The starting design is a 64-residue minibinder of four helices, set against a largely helical face of its target, a YlbF family regulator.

Target: MNVYDEAHALARALKESPEYTTYLALKEKVSENDDLSASINDFQAKQFQLQAQQVLGGEMGSDMMEQIQNLYQILLKDPLAAQYLQAEFAFTRLVSDVYGILGEVIRLGPQE

Starting design: SEAARKMYLPLMKAFLSLLKEEAEKEGEENPFEVLKIPEMQEALSTFRILSGPYFIEYFYEKNQ

Computed backbone of the complex, before any changes:
Amino acid sequence: MNVYDEAHALARALKESPEYTTYLALKEKVSENDDLSASINDFQAKQFQLQAQQVLGGEMGSDMMEQIQNLYQILLKDPLAAQYLQAEFAFTRLVSDVYGILGEVIRLGPQE
Amino acid sequence: SEAARKMYLPLMKAFLSLLKEEAEKEGEENPFEVLKIPEMQEALSTFRILSGPYFIEYFYEKNQ
């Protein structure tokens, strides 16, 4: 068994996964609609900004949280936007699970 | 998970540093404004995937 061969097999499995292929297909469809793309980007940028401010020790603004909630509710009314965000979440969970498996091995030091 | 949280903070800081560098190049004082640039939008997408559900779960927990 060769580590590099297995790593390439993992990469291929990720590329062929329904989570990844669904995410990419929906991302491509979103990219064809400039108004929708801008709305999703605005929503995700505000989420990042809010999280970054909290990590840096700033207080979370109730106005920004309300803006994010309003944007999210608007986006959920568009089936393509809702499907895209769900597909992103599903792929993110898959990637996190893969990292979890690797994380068990990477911490091989005193634990093994 | 605790491991995911520990990875999230360095990833967040690294991405924020990237935004600050791009803002300096564009002459923009607000680093979050550069998220309108397509290259930075793609980088944000990558950050969201790498940060896992922790980022998304945090948003939903705060809005319940």
């Amino acid at each position: 068994m060769n580590v590099y061969d297995e790593a390439h097999a993992l990469a291929r499995a990720l590329k062929e996964s329904p989570e990844y292929t669904t995410y990419l297909a929906l991302k491509e469809k979103v990219s064809e609609n400039d108004d929708l793309s801008a709305s999703i980007n605005d929503f995700q940028a505000k989420q990042f900004q809010l999280q970054a401010q909290q990590v840096l020790g700033g207080e979370m603004g109730s106005d920004m949280m309300e803006q994010i909630q309003n944007l999210y509710q608007i986006l959920l009314k568009d089936p393509l936007a809702a499907q895209y965000l769900q597909a992103e979440f599903a792929f993110t969970r898959l990637v996190s699970d893969v990292y979890g498996i690797l994380g068990e091995v990477i911490r091989l030091g005193p634990q093994e | 998970s605790e491991a995911a949280r520990k990875m999230y903070l360095p990833l967040m800081k690294a991405f924020l540093s990237l935004l600050k560098e791009e803002a300096e190049k564009e002459g923009e004082e607000n680093p979050f404004e550069v998220l309108k640039i397509p290259e930075m939008q793609e980088a944000l997408s990558t950050f969201r995937i790498l940060s896992g559900p922790y980022f998304i779960e945090y948003f939903y927990e705060k809005n319940q």

Binder helices 1 to 3 gather hydrophobic side chains around the target's F48. Helix 3 also forms salt bridges, from E42 to target K27 and from R48 to target E88, while helix 4 reaches toward target Q69 and Y72. All structures and binding effects here are computed predictions, not laboratory measurements. Each candidate edits the binder and is compared with the incumbent, the best design so far.

Q: What does L50Q+F55L do?

A: It is expected to make little difference. In helix 3, Q50 only grazes target Y99, where leucine rested. In helix 4, L55 keeps target Q51 but loses the ring's contact with Q47 and F48. The contacts do not explain why these losses cost so little.

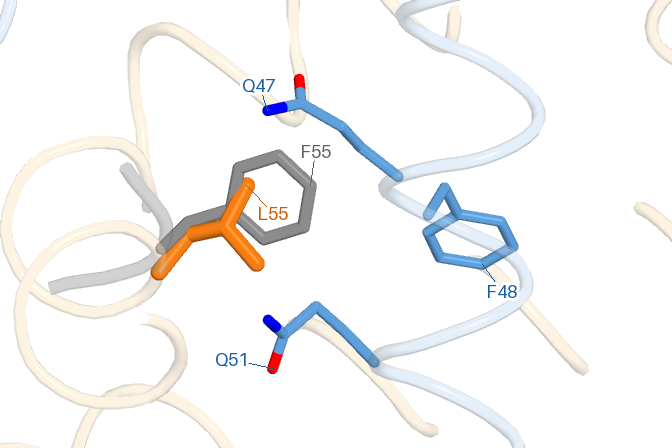
F55L beside target Q47, F48 and Q51, with the old side chain gray, the new one orange and target residues blue. These views use one predicted model apiece and draw its polar contacts as dashes; the text goes by what most predictions agree on, which may be fewer bonds.

Q: How does F15Y+I49M fare?

A: It is expected to hurt badly, and its placement is uncertain. In the incumbent, F15 of helix 1 meets target F48, and I49 of helix 3 meets target F91 and V95. An added hydroxyl or a more flexible chain may suit these oily spots poorly.

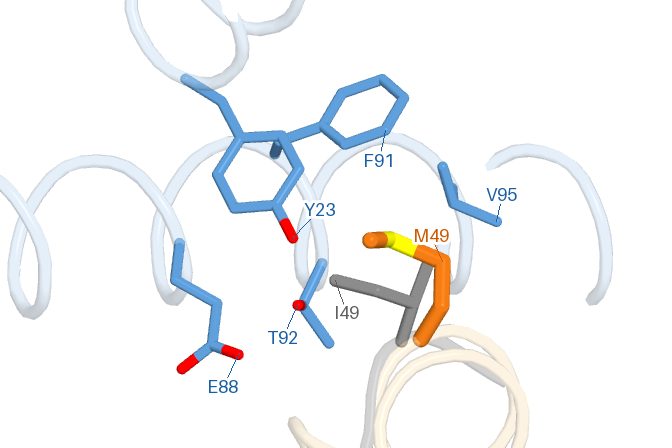
I49M near target F91, T92 and V95.

Q: What about L35I+L44K?

A: A far weaker binder is expected, with no reliable position on the target. L35 in helix 2 originally touches target A45, and L44 in helix 3 covers target Q44, A45 and F48. Burying lysine's charge there is a plausible cost, though the isoleucine may contribute.

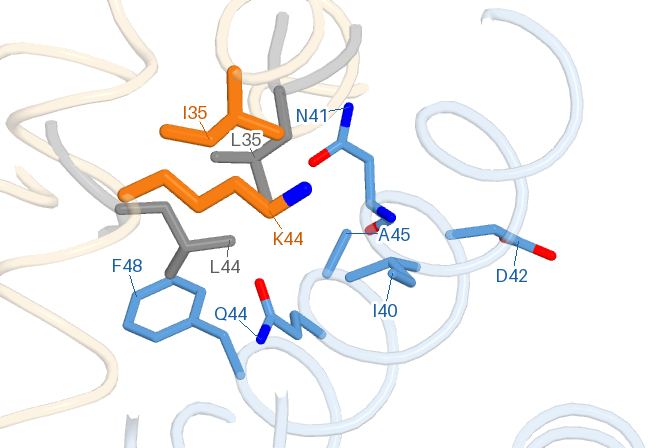
L35I+L44K laid onto the earlier pose, near target Q44, A45 and F48.

Q: What comes of L9M+R48Q?

A: The pair is expected to hurt greatly, and the modelled arrangement is unreliable. L9 in helix 1 had rested on target V55. R48 had lain along target Q44, hydrogen-bonded to Q47 and paired with E88, a salt bridge that neutral glutamine cannot make.

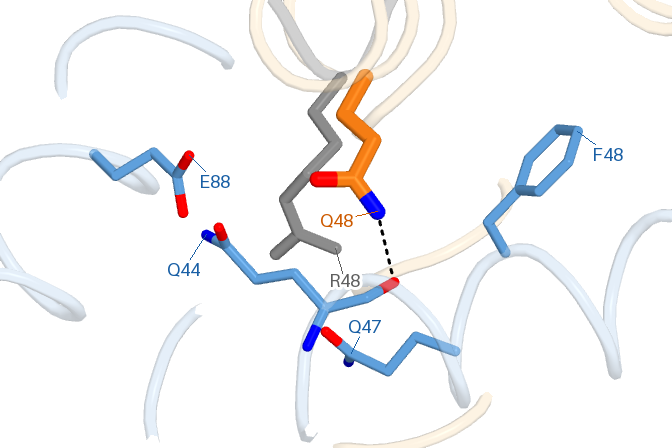
R48Q near target Q44, Q47, F48 and E88.

Q: And R48S+L50F?

A: This candidate is expected to bind far more weakly, and it cannot be placed with confidence. Both edits are in helix 3. Serine lacks arginine's reach and charge for target E88, and phenylalanine needs more room than leucine beside target Y99. Either could be responsible.

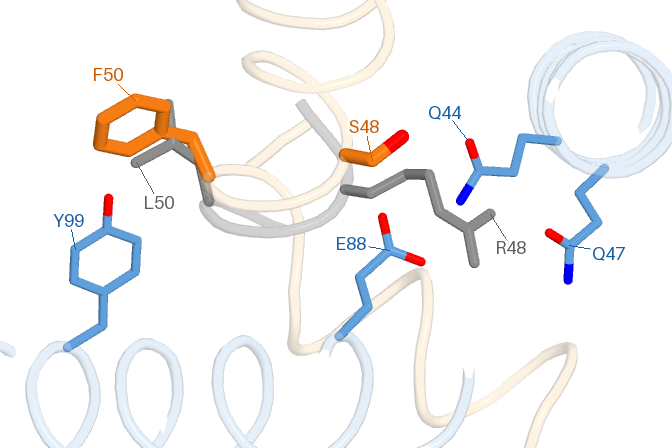
R48S+L50F near target Q47, E88 and Y99.

Q: Where does L16Q+F59Y lead?

A: It is expected to hurt. Q16 in helix 1 still meets target L56. In helix 4, however, F59 nestled among target F43, Q47, I68 and Y72, whereas Y59 merely brushes Q47 and Y72. That mostly nonpolar pocket may not accommodate a hydroxyl.

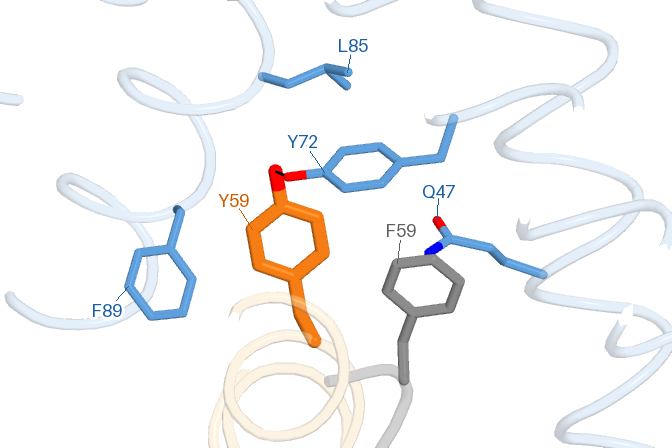
F59Y near target Q47 and Y72, with the old binder laid onto the new pose.

Q: What is the effect of S45I+R48N?

A: A weaker binder is expected. In helix 3, I45 skims target Y23 and K27 much as serine did. The short N48 gives up the hydrogen bond to target Q47 and the bridge to E88, probably the greater loss.

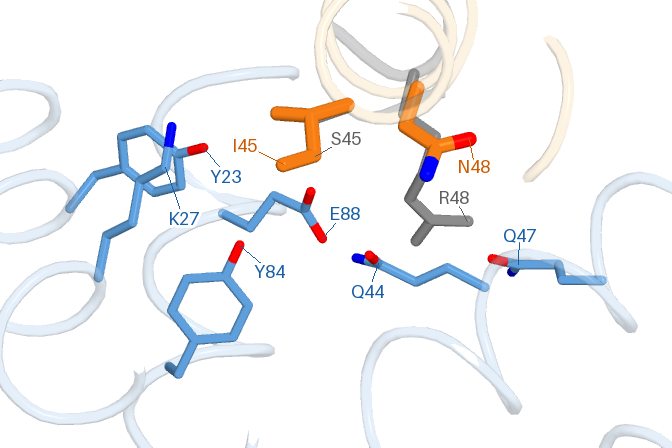
S45I+R48N near target Y23, K27, Q47 and E88.

Q: How does I56Q+Y58V compare?

A: It is expected to help, and becomes the incumbent. In helix 4, Q56 keeps isoleucine's contact with target F89, while V58 gives up tyrosine's hold on target Q51 and Q54, hydrogen bond included. These contacts leave the gain unexplained.

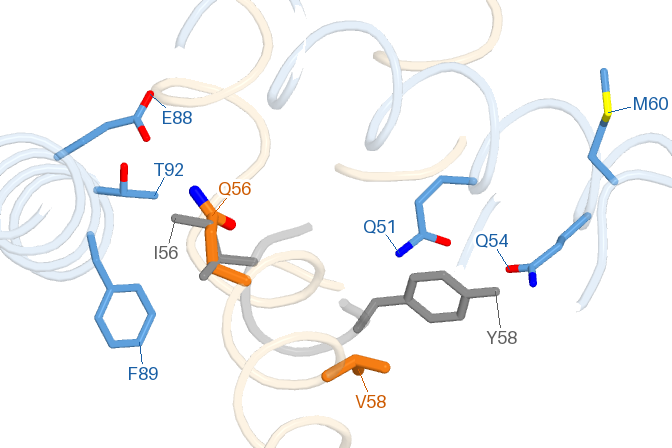
I56Q+Y58V near target Q51, Q54 and F89.

Q: What follows from F55Y+N63M?

A: A stronger binder is expected, and both helix 4 edits are carried forward. F55 touched target Q47 and Q51. Y55 also reaches target F48 and hydrogen-bonds to its backbone, while its own backbone bonds to Q51. M63 stays against target Q69 without asparagine's hydrogen bond. A hydroxyl that finds a partner is the likelier source of the gain, though neither edit is tried alone.

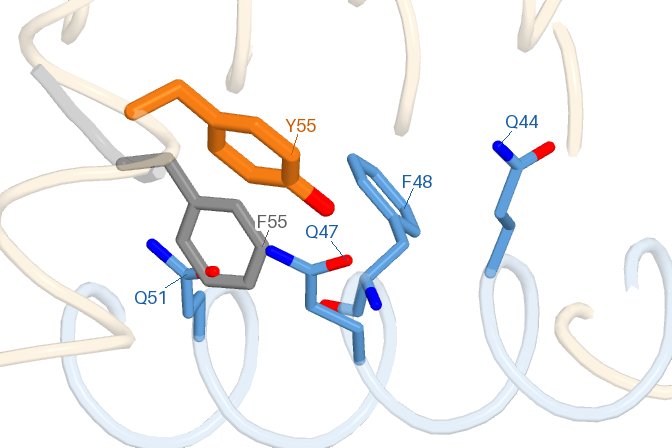
F55Y beside target Q47, F48 and Q51.

Q: What does Q56T+M63L bring?

A: It is expected to hurt. In the incumbent's helix 4, Q56 now hydrogen-bonds to target Q47, and the shorter threonine retains only the contact with F89. L63 extends from target Q69 to F43, I68 and Y72, but the wider contact apparently does not compensate.

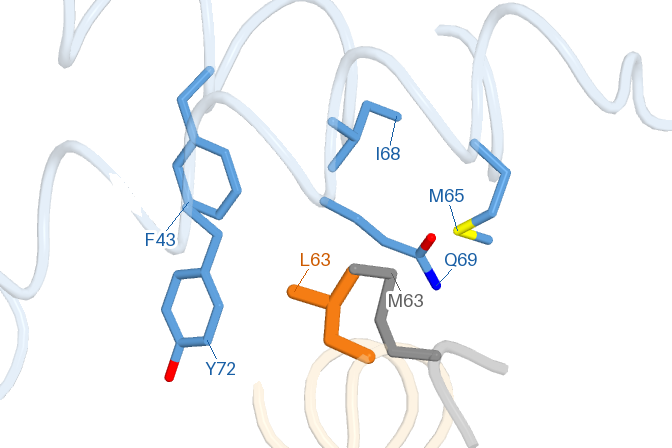
M63L among target F43, I68, Q69 and Y72.

Q: How does L9S+R48E turn out?

A: Expect a far weaker binder. S9 in helix 1 scarcely reaches target V55, which leucine covered. E48 in helix 3 hydrogen-bonds to target Q44 but sets a negative charge beside E88, presumably turning attraction into repulsion.

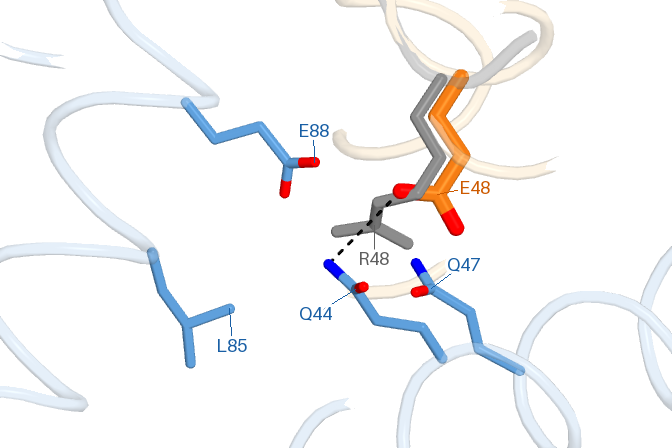
R48E near target Q44, Q47 and E88.

Q: What happens with F47N+R48Y?

A: These helix 3 edits are expected to hurt severely. N47 largely loses the aromatic contact with target F48. Y48 still lies along target Q44 and E88 and hydrogen-bonds to Q47, but has no salt bridge. Bulk and a hydrogen bond may be poor substitutes for charge, although the lost ring clouds the comparison.

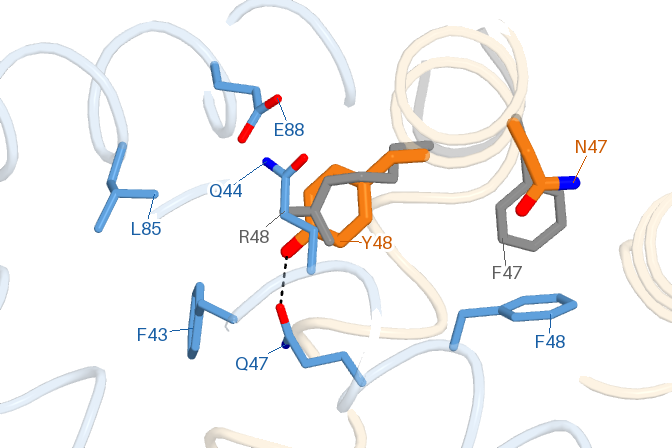
F47N+R48Y near target Q44, Q47, F48 and E88.

Q: What about L44F+F59Y?

A: A much weaker binder is expected. F44 in helix 3 keeps target Q44 and F48 and adds A45. In helix 4, Y59 leaves target F43, Q47 and I68, keeping L50 and meeting M60. Tyrosine again sits differently from phenylalanine, suggesting a poor match to the pocket.

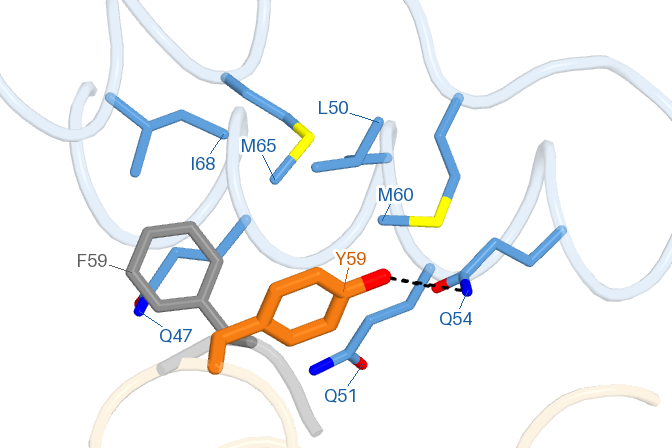
F59Y near target Q47, L50, M60 and I68.

Q: What does M7R+K62L do?

A: It is expected to help, and the incumbent takes both edits. Position 7 in helix 1 moves from target L108 to Y99, whose ring can suit arginine's flat, charged tip. In helix 4, lysine touched only target Q54, while L62 also meets the hydrophobic L50 and M60. Either change could account for the gain, which comes despite binder S1 losing its hydrogen bonds to target S96.

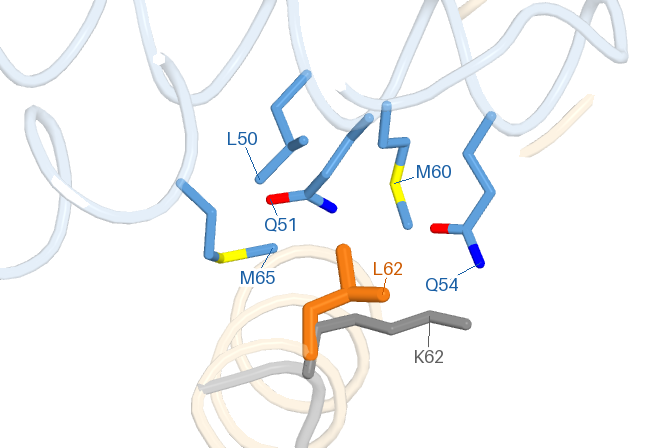
K62L beside target L50, Q54 and M60.

Q: How does Y60H+L62M fare?

A: It is expected to bind far more weakly. In helix 4, H60 loses tyrosine's light touch on target Y72, and M62 trades target M60 for Q51. Binder Q56 also loses its hydrogen bond to target Q47. These modest shifts only partly explain so large a drop.

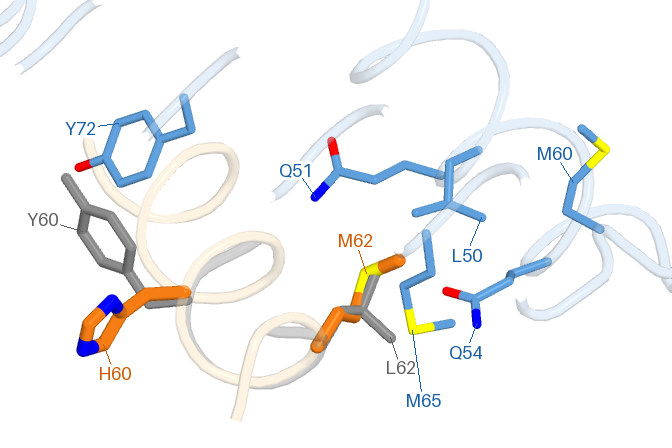
Y60H+L62M near target L50, Q51, M60 and Y72.

Q: What comes of L16I+K20E?

A: No real change in binding is expected, so the incumbent stays. In helix 1, I16 adds target F48 and A52 to leucine's contact with L56. Position 20 makes no lasting contact with either charge, which may be why the reversal is tolerated.

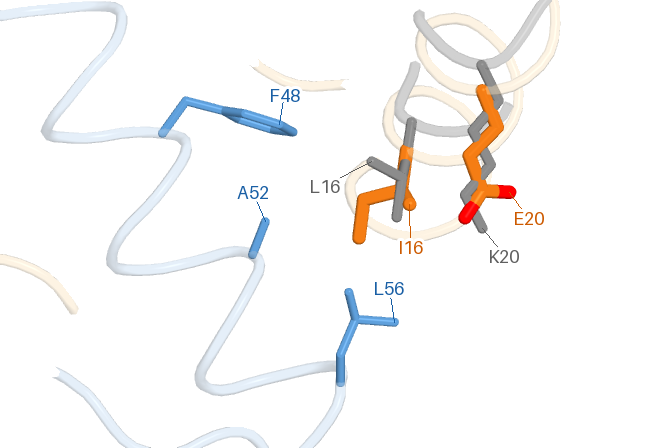
L16I+K20E with target F48, A52 and L56.

Q: And L16I+S45E?

A: It is expected to bind about as well as the incumbent, which is kept. I16 spreads over the same target patch. In helix 3, where serine barely reached, E45 hydrogen-bonds to target Y23 and pairs with K27. Binder E42 loses its own bridge to K27, so one bridge seems simply to replace another.

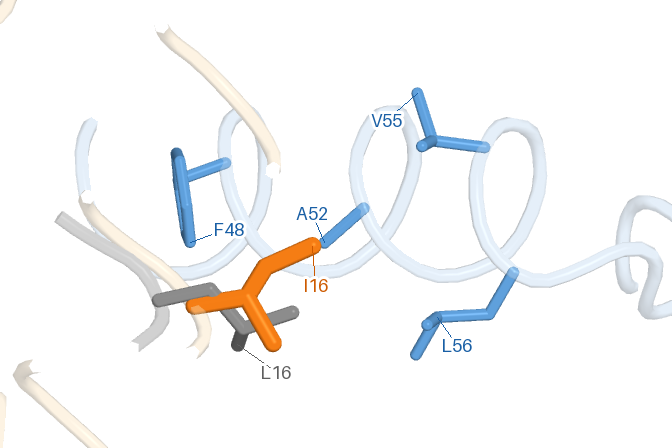
L16I beside target F48, A52, V55 and L56.

Q: What is the effect of S45G+R48L?

A: It is expected to hurt heavily. G45 loses serine's faint contact with target Y23 and K27, and glycine may loosen helix 3. L48 keeps only target Q44, having no polar group to offer Q47 or E88.

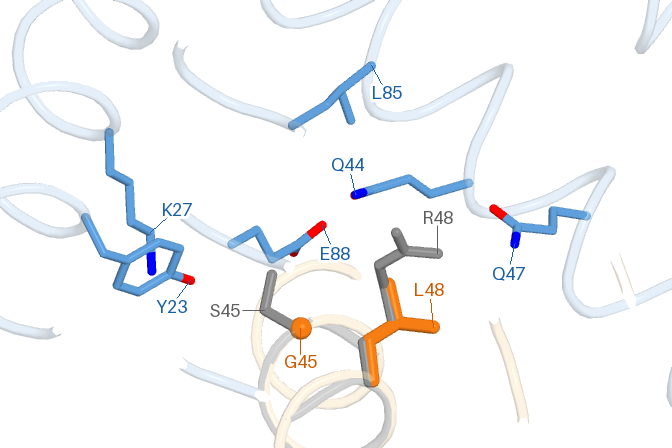
S45G+R48L near target K27, Q44, Q47 and E88.

Q: Where does R48I+Y55M lead?

A: A far weaker binder is expected. I48 in helix 3 touches target Q44 and E88 without arginine's polar bonds. M55 in helix 4 retains target Q47 and Q51 but loses F48 and the hydrogen bond to its backbone. Both losses probably count.

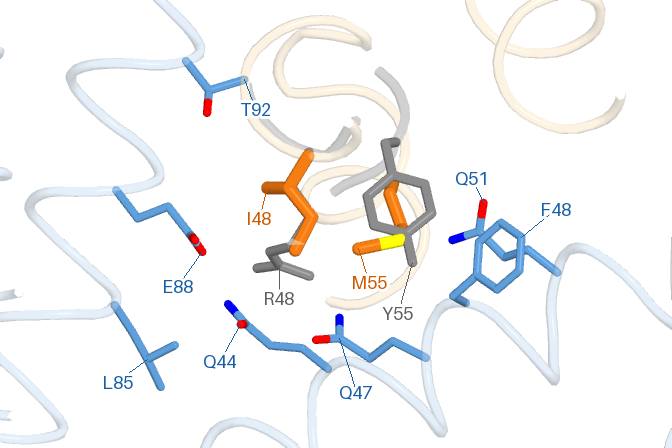
R48I+Y55M near target Q47, F48, Q51 and E88.

The best design overall carries M7R+F55Y+I56Q+Y58V+K62L+N63M. It is expected to be a far stronger binder than the start, and its interface is predicted with confidence.

Final design: SEAARKRYLPLMKAFLSLLKEEAEKEGEENPFEVLKIPEMQEALSTFRILSGPYYQEVFYELMQ

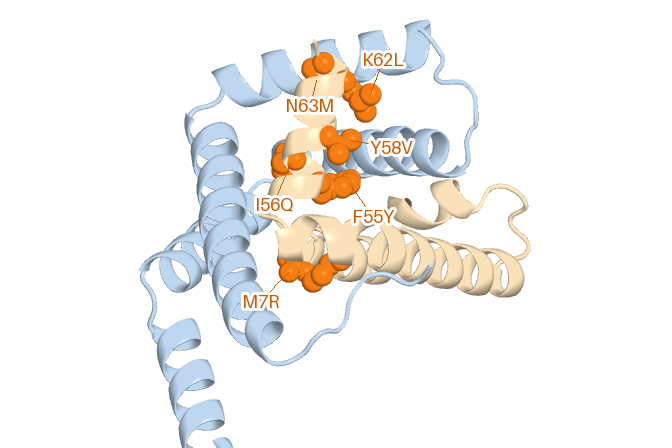
The final complex, with the target pale blue, the binder pale orange and side chains that differ from the start as orange spheres.

What this target wants, according to the predictions, is hydrophobic cover with a few well-placed polar groups. Binder M12, F15, L19, F32, L44 and F47 surround target F48, while I49 meets target F91 and V95. Arginine is favored at binder position 48, where it links target Q47 and E88. Every candidate that replaces it is expected to be weaker, though each carries a second edit. An acidic side chain at binder position 42 or 45 can pair with target K27.

Along binder helix 4, the predictions favor tyrosine at 55 for the backbone of target F48, glutamine at 56 for target Q47, phenylalanine at 59 for the pocket around target F43 and I68, and leucine at 62 for target L50 and M60. R7, V58 and M63 arrive with these gains, but their separate worth is unknown.

The predictions argue against a negative charge beside target E88, tyrosine at binder position 59, and charged or small polar side chains at positions 44 and 47. Extra contacts alone do not ensure an expected gain, particularly when an existing hydrogen bond or salt bridge is lost along the way.